Designing a minibinder for a ribbon-helix-helix CopG domain-containing protein

The chemical problem at this site is to cover a surface that mixes greasy side chains, charged groups and exposed strand backbone. Burying hydrocarbon is generally favorable, but a polar group stripped of water needs a new partner. The target is a ribbon-helix-helix CopG domain-containing protein from the candidate phyla of bacteria, and the design is a 70-residue minibinder. Nothing here is measured; structures and outcomes alike are computed.

Target sequence: MKNQKNEYFIVLNNKKYSYTLRKIVTNRFFVECKDANIAQEFLSEDIPDLFIDLPKLILAEKEYTEGQADVVRFRLSAEDKKTILKKAYKKGYKTVSEFLRDLALGA

Starting binder: EIINRLEFEIDADSPESRRKLLIRADIAFAEHADSREERERILARLERRHGDKIPAQARAAIEEIARRAQ

Here is the predicted structure of the unmutated complex.
Amino acid sequence: MKNQKNEYFIVLNNKKYSYTLRKIVTNRFFVECKDANIAQEFLSEDIPDLFIDLPKLILAEKEYTEGQADVVRFRLSAEDKKTILKKAYKKGYKTVSEFLRDLALGA
Amino acid sequence: EIINRLEFEIDADSPESRRKLLIRADIAFAEHADSREERERILARLERRHGDKIPAQARAAIEEIARRAQ
């Protein structure tokens, strides 16, 4: 059995990204895409959907990697939001996000 | 160890880009086929699925793969 590894490219926003595909057995491929943080096996039947998703996965990973802080979102009643804002301001924080971050991290 | 590769410009939200990515999958299957018969079946399927909507760049890759079967 040949151990064949092919490198493929796609161009997104004028930048070229590579990924590789290697057949393991008849119905399984190992796919590696560093820019999407992927290195795992896929069934052959899942490869078309993976390829459809890959541009989005690459772009999402770049947004995360390029230094933008992640966002945690949760729902609050309007009354709770006002209370939290007052507490944050009383303690000298400029934003609720700074206050909640410090509180959650134990500072 | 690297084989020359097909490059597609992709707009993630367009149907045209979706077609290119699906064609890429069939080309990859053809490149990794275990036999000439399997490769020919995959390429025939690719032609049935996409026909005249196959981009010129993909046609060149298909011809290259078919030559390997000789």

At the start, the binder's N-terminal loop pairs its backbone with target Val11. Its first helix runs across the target's helical residues Pro48, Phe51 and Ile52 and its strand residues Tyr8, Lys23 and Phe29. Every mutation is in the binder, and each variant is made from the best design so far, the current lead.

The Ile2Asn + Arg18Asp variant is predicted to bind about as well as the starting design. Binder Ile2 only grazes target Glu7, and asparagine finds no lasting partner. In the first helix, Arg18 rests on target Ile52, which the shorter aspartate hardly reaches. Neither contact seems to matter much, and the lead is unchanged.

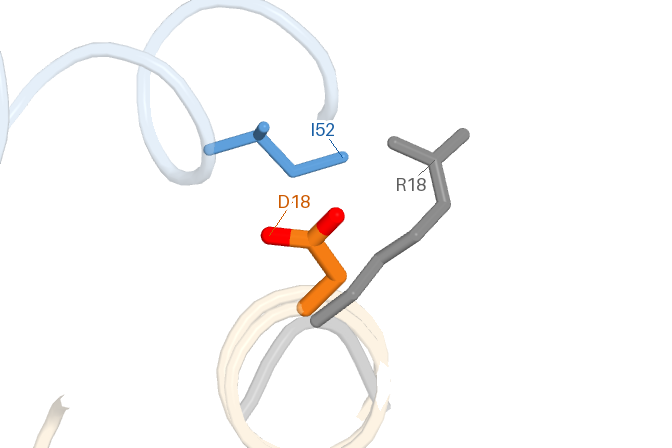
Arg18Asp beside target Ile52, with the old side chain in gray, the new one in orange and the target in blue. Throughout, dashed lines are the polar contacts of just the one model drawn; some don't hold up in repeat predictions, and the text doesn't count them.

Variant Leu6Ile + Glu31Gln is predicted to enhance affinity and becomes the current lead. Loop residue Leu6 merely brushes target Phe9, whereas Ile6 lies against target Tyr8 and pairs its backbone with target Glu7. The binder's N-terminus gains a hold on target Lys5, while its salt bridge to target Lys16 and the backbone bond from binder Phe8 to target Val11 disappear. Gln31 keeps the glutamate's hydrogen bonds to target Asn6 and Tyr8. The gain could reflect the rearranged loop or the lower cost of burying a neutral amide.

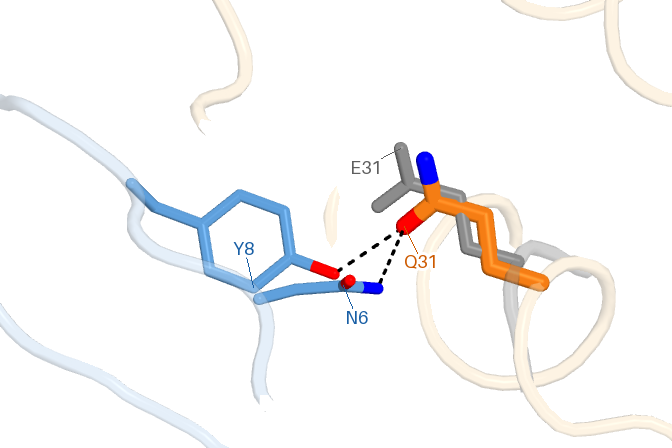
Glu31Gln with target Asn6 and Tyr8.

The Glu9Leu + His32Asn variant is dropped, with far worse predicted binding. In the lead, Glu9 forms a salt bridge with target Lys16, and His32, at the end of the first helix, sits among target Asn6, Lys23 and Phe29 while hydrogen bonding to the backbone of target Gln4. The variant cannot be placed reliably. Leucine cannot pair with a charge and asparagine covers less surface than a ring, so either could be responsible.

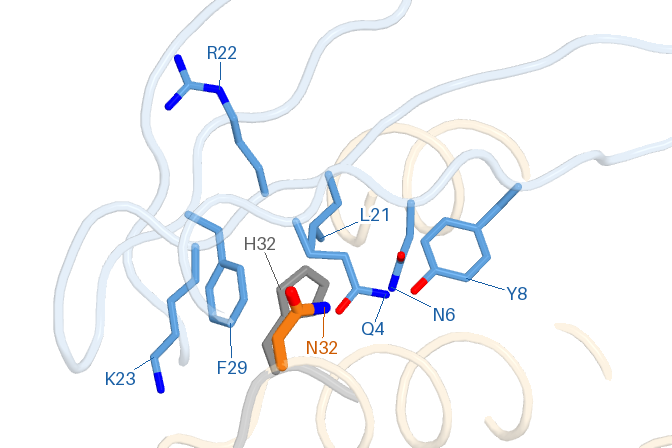
His32Asn laid onto the earlier design's pose, near target Gln4, Asn6, Lys23 and Phe29.

With Glu1Tyr + Asp13Ala in place, the target is predicted to be engaged far worse than by the current lead. Glu1 makes a salt bridge with target Lys5, and Asp13 hydrogen bonds to the backbone of target Asn13. Without these carboxylates no convincing complex emerges, perhaps because they help tether the loop in this lead.

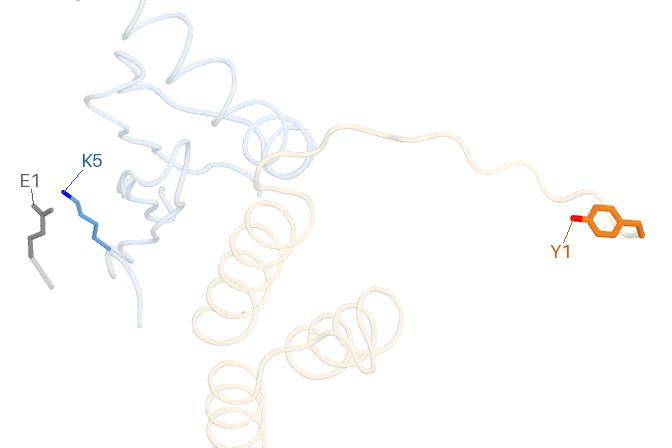
Glu1Tyr superimposed on the earlier design's pose, beside target Lys5.

Swap in Arg24Leu + Asp34Arg and modelled binding stays about the same, so the lead stands. From the first helix, Arg24 lies across target Tyr8 and Phe51 and hydrogen bonds to target Tyr19 and the Phe9 backbone. Leucine retains only the Phe51 contact. Reversing the charge at binder position 34 removes a salt bridge to target Lys23. The loop loosens at target Lys5 but regains target Lys16 and Val11 contacts, which may offset these losses.

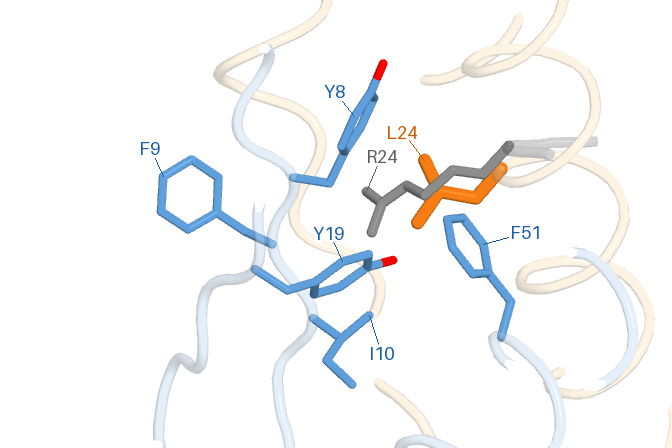
Arg24Leu with target Tyr8, Phe9, Tyr19 and Phe51.

Asp11Ser + Glu38Gln, placed in the current lead, shifts predicted binding sharply for the worse and leaves the bound arrangement uncertain. Loop residue Asp11 only skims target Val11, and Glu38, in the second helix, has no persistent target contact. The contacts do not explain this loss.

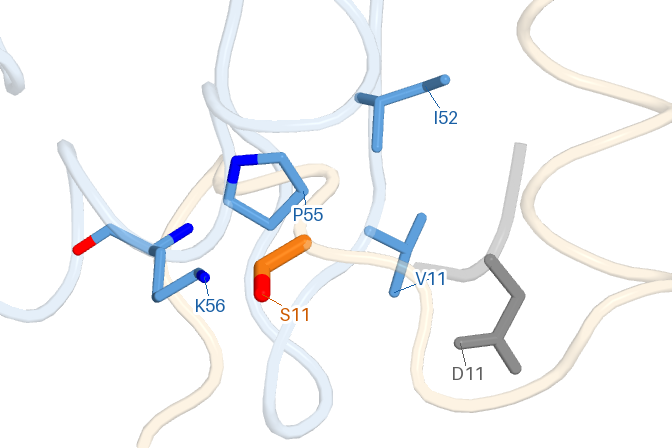
Asp11Ser laid onto the earlier design's pose, with target Val11, Ile52, Pro55 and Lys56.

The Ala28Val + His32Phe variant is predicted to be the stronger binder and takes over as lead. Ala28 scarcely reaches target Tyr8 and Leu21, whereas valine meets the rings of target Tyr8, Phe29 and Phe51. Phe32 gives up histidine's hydrogen bond to target Gln4, but packs against target Gln4, Asn6, Arg22, Lys23 and Phe29 and keeps the backbone hydrogen bond to Lys23. Fuller nonpolar packing is a likely explanation, though neither mutation can be credited alone.

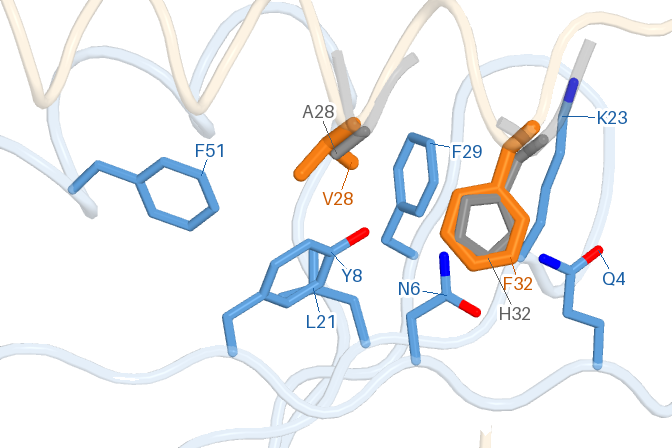
His32Phe and Ala28Val among target Asn6, Tyr8, Lys23, Phe29 and Phe51.

Variant Ile6Val + Gln31Ile is predicted to lower affinity greatly. Val6 loses the backbone pairing with target Glu7 and the packing against target Tyr8, and neighboring binder Arg5 loses its salt bridge to that glutamate. Ile31 has no polar side-chain atoms to offer target Asn6 and Tyr8. Both mutations thus loosen contact with the same target strand, which plausibly explains the size of the loss.

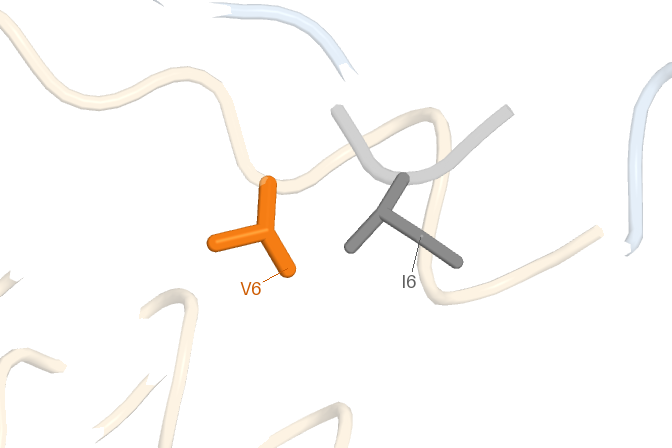
Ile6Val, with the old binder laid onto the new pose and no target residue close enough to draw.

The Glu7Ala + Leu21Gln variant is dropped, with weaker predicted binding. Binder Glu7 has no stable partner in this lead, and alanine just grazes target Phe9. In the first helix, Leu21 lies on target Phe51 and Ile52. Glutamine keeps both contacts and adds a hydrogen bond to the Phe51 backbone, but that may not repay the cost of dehydrating an amide on a greasy surface. The N-terminus also loses bonds to target Lys5, although the loop gains contacts farther along.

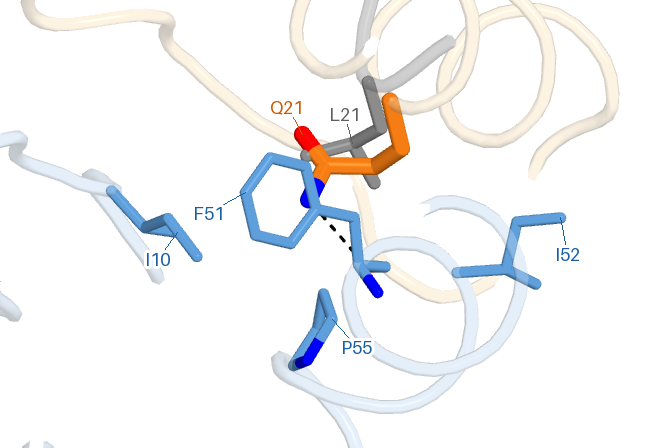
Leu21Gln with target Ile10, Phe51, Ile52 and Pro55.

With Ile27Leu + Ala69Pro in place, the target is predicted to be engaged better, and both mutations are carried forward. Neither position, one in the first helix and one near the C-terminus, makes lasting target contact before or after. Elsewhere the N-terminal loop trades its bonds to target Lys5 for contacts with target Glu7, Tyr8 and Lys16. The effect is presumably indirect, and the contacts do not show how it arises.

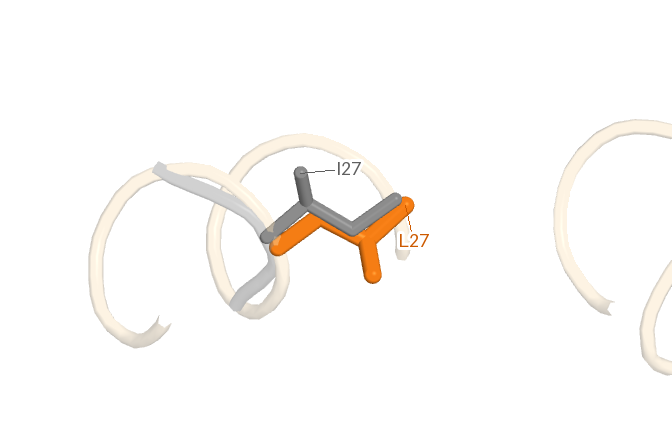
Ile27Leu, with no target residue near enough to be shown.

Swap in Leu22Val + Val28Tyr and the design ends up a far weaker binder in prediction, with no dependable placement. In the lead, Leu22 covers target Ile52, and Val28 fits against target Tyr8 and Phe51. Tyrosine may be too bulky for that space, while valine at 22 has less reach than leucine and suits a helix less well.

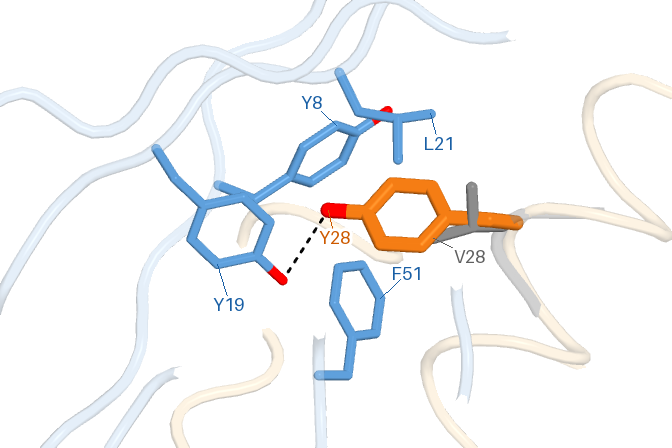
Val28Tyr with target Tyr8, Tyr19, Leu21 and Phe51.

Phe29Leu + Gln31Asn, placed in the current lead, causes a large unfavorable shift in predicted binding. Leucine still meets target Phe29, Ser44, Ile47 and Pro48, as binder Phe29 does. Asparagine, a methylene shorter than glutamine, loses the hydrogen bonds to target Asn6 and Tyr8. Together with the isoleucine variant, this suggests that position 31 needs both polarity and reach.

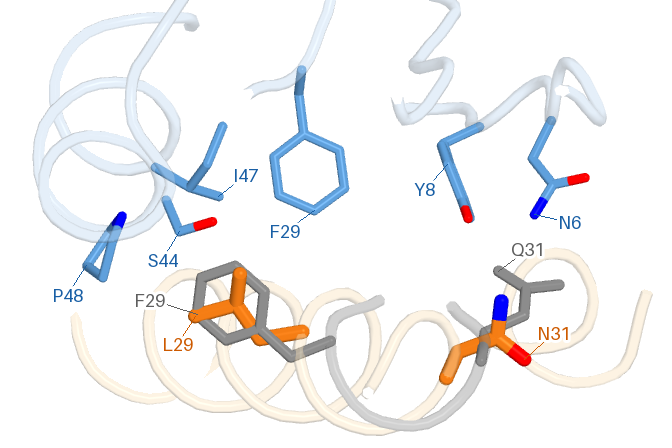
Phe29Leu and Gln31Asn with target Asn6, Tyr8, Phe29, Ser44, Ile47 and Pro48.

The Glu9Asn + Phe29Leu variant is predicted to be a weaker binder than the lead. Asn9 largely withdraws from target Val11, and this time Leu29 loses target Pro48. The loop also gives up its salt bridge to target Lys16. Phe29Leu may carry a cost of its own, and the milder loss here hints that Gln31Asn adds to it in the previous variant, but neither is tested alone.

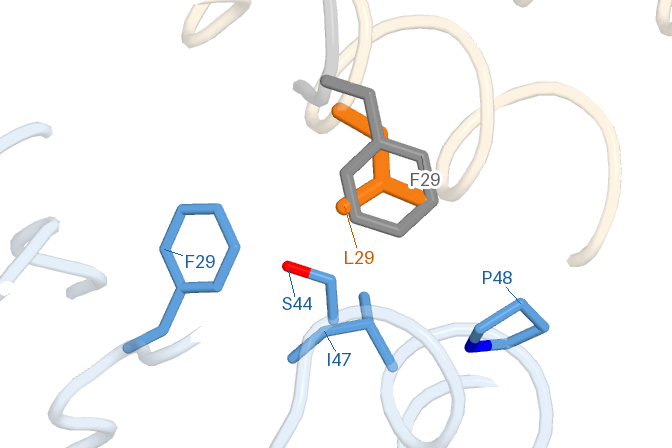
Phe29Leu with target Phe29, Ser44, Ile47 and Pro48.

Variant Leu21Val + Phe32Val is computed to be strongly affinity-lowering, and its position on the target is unresolved. In the lead, binder Leu21 spans target Phe51, Ile52 and Pro55, while Phe32 spreads over the patch around target Asn6, Leu21, Lys23 and Phe29. Short, beta-branched valines probably underfill these sites and may also destabilize the helix.

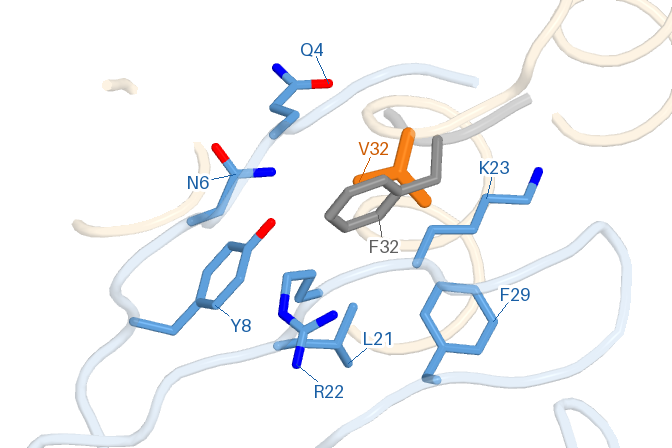
Phe32Val with target Gln4, Asn6, Leu21, Arg22, Lys23 and Phe29.

The Arg18Glu + Arg24Gly variant is dropped, as it is expected to bind worse. Glu18 still rests on target Ile52. Gly24 loses the arginine's hydrogen bonds and nearly all its contact with target Tyr8 and Phe51, and the binder shifts on the target. Since an earlier variant tolerates an acid at 18, glycine is the likelier cause, through lost packing or a more flexible helix.

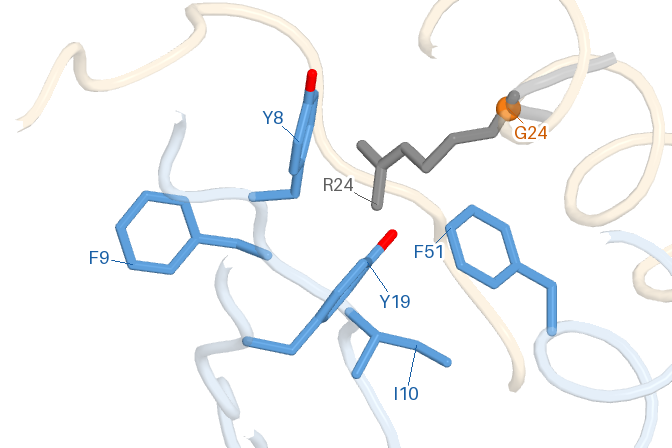
Arg24Gly with target Tyr8, Phe9, Tyr19 and Phe51.

With Ile6Glu + Leu21Phe in place, predicted engagement of the target is far worse, and no trustworthy complex results. Ile6 only brushes target Phe9 in this lead, though a charge there could disturb the loop. At binder position 21, a rigid ring may not fit where leucine nestles against target Phe51, Ile52 and Pro55.

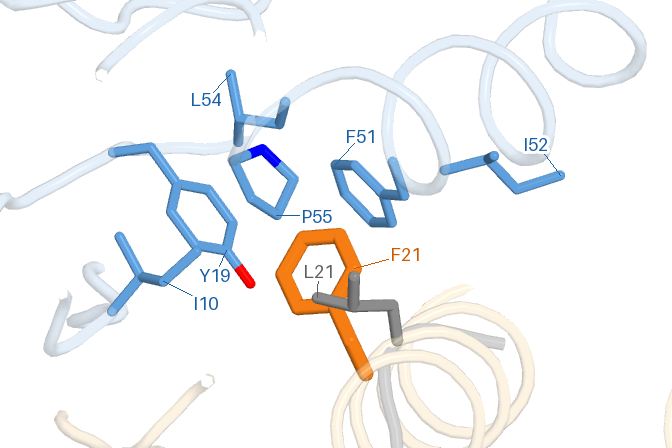
Leu21Phe with target Ile10, Phe51, Ile52 and Pro55.

Swap in Leu21Phe + Phe32Arg and the binder is predicted to be far weaker, again without a settled placement. The repeat strengthens the suspicion that phenylalanine crowds the site by target Phe51. However, Arg32 also replaces a well-packed ring with a positive charge near target Arg22 and Lys23, so repulsion may contribute.

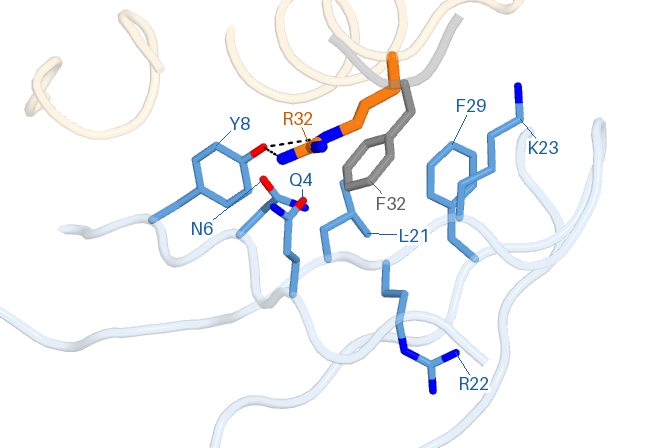
Phe32Arg with target Asn6, Leu21, Arg22, Lys23 and Phe29.

Arg24Met + Phe29Met leaves predicted binding about where it is, and the lead is retained. Met24 preserves the packing against target Tyr8 and Phe51 without arginine's hydrogen bonds, suggesting that nonpolar bulk is what counts there. Met29 keeps target Phe29, Ser44 and Ile47 but loses Pro48. Those contacts do not distinguish it from leucine; perhaps its flexible, unbranched chain fits better.

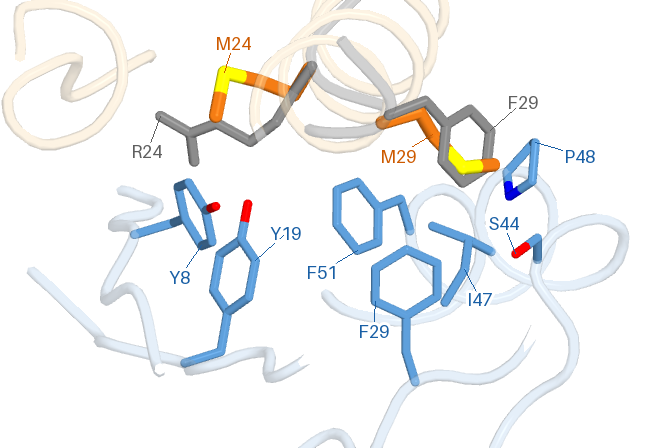
Arg24Met and Phe29Met with target Tyr8, Phe29, Ile47, Pro48 and Phe51.

The Ala12Glu + Phe32Met variant is predicted to be neither clearly stronger nor weaker, and is not adopted. Loop residue 12 touches target Lys56 either way, and glutamate gains no salt bridge. Met32 loses target Gln4 and Arg22 but keeps target Asn6, Leu21, Lys23 and Phe29, so a long nonpolar chain apparently can replace the ring. Binder Gln31 also loses its hydrogen bond to target Asn6 without evident cost.

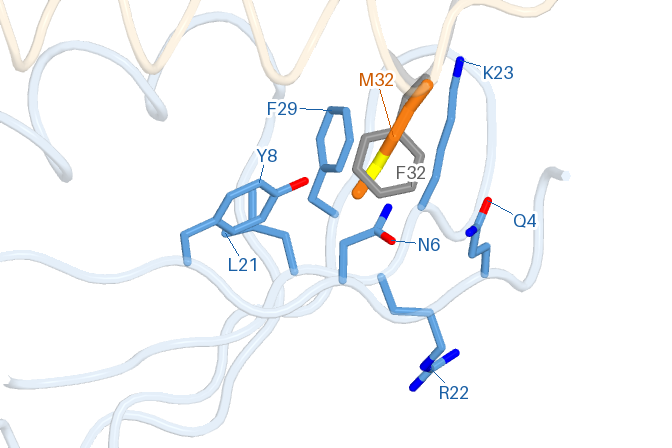
Phe32Met with target Gln4, Asn6, Leu21, Arg22, Lys23 and Phe29.

The best design overall carries Leu6Ile + Glu31Gln, Ala28Val + His32Phe and Ile27Leu + Ala69Pro. It is predicted to bind far better than the start, with a confidently modelled interface.

Final binder: EIINRIEFEIDADSPESRRKLLIRADLVFAQFADSREERERILARLERRHGDKIPAQARAAIEEIARRPQ

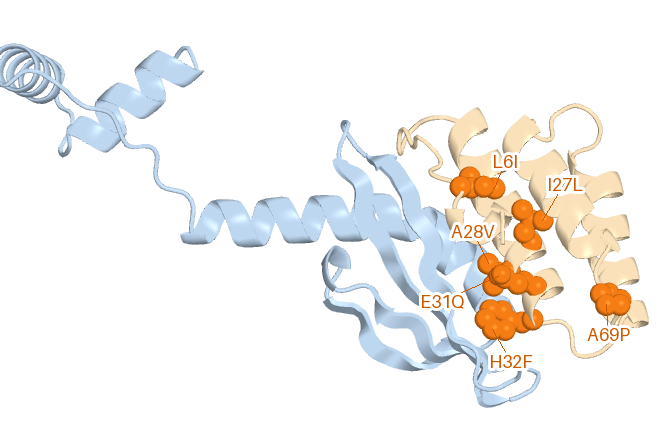
The final complex, with the target pale blue, the binder pale orange and side chains that differ from the start as orange spheres.

The predictions favor a first helix with a closely fitted nonpolar face, though paired mutations make each preference an inference. On the binder, that means leucines at 21 and 22 over the target's Phe51 and Ile52 patch, valine at 28 against target Tyr8 and Phe51, and phenylalanine or methionine at 29 and 32 around target Phe29. Position 24 appears to need bulk against target Phe51, which arginine, leucine or methionine can supply. At 31, glutamine offers the reach to hydrogen bond with target Tyr8 and Asn6. Alongside the helix, the favored loop pairs its backbone with target Val11 and sets binder Ile10 against target Ile10, Leu12 and Pro55.

The predictions disfavor polar, smaller or aromatic replacements at binder position 21, glycine at 24, a large ring at 28, leucine at 29, shorter or nonpolar residues at 31, and small residues or arginine at 32. They also favor keeping the loop's acidic residues, even those that hardly meet the target.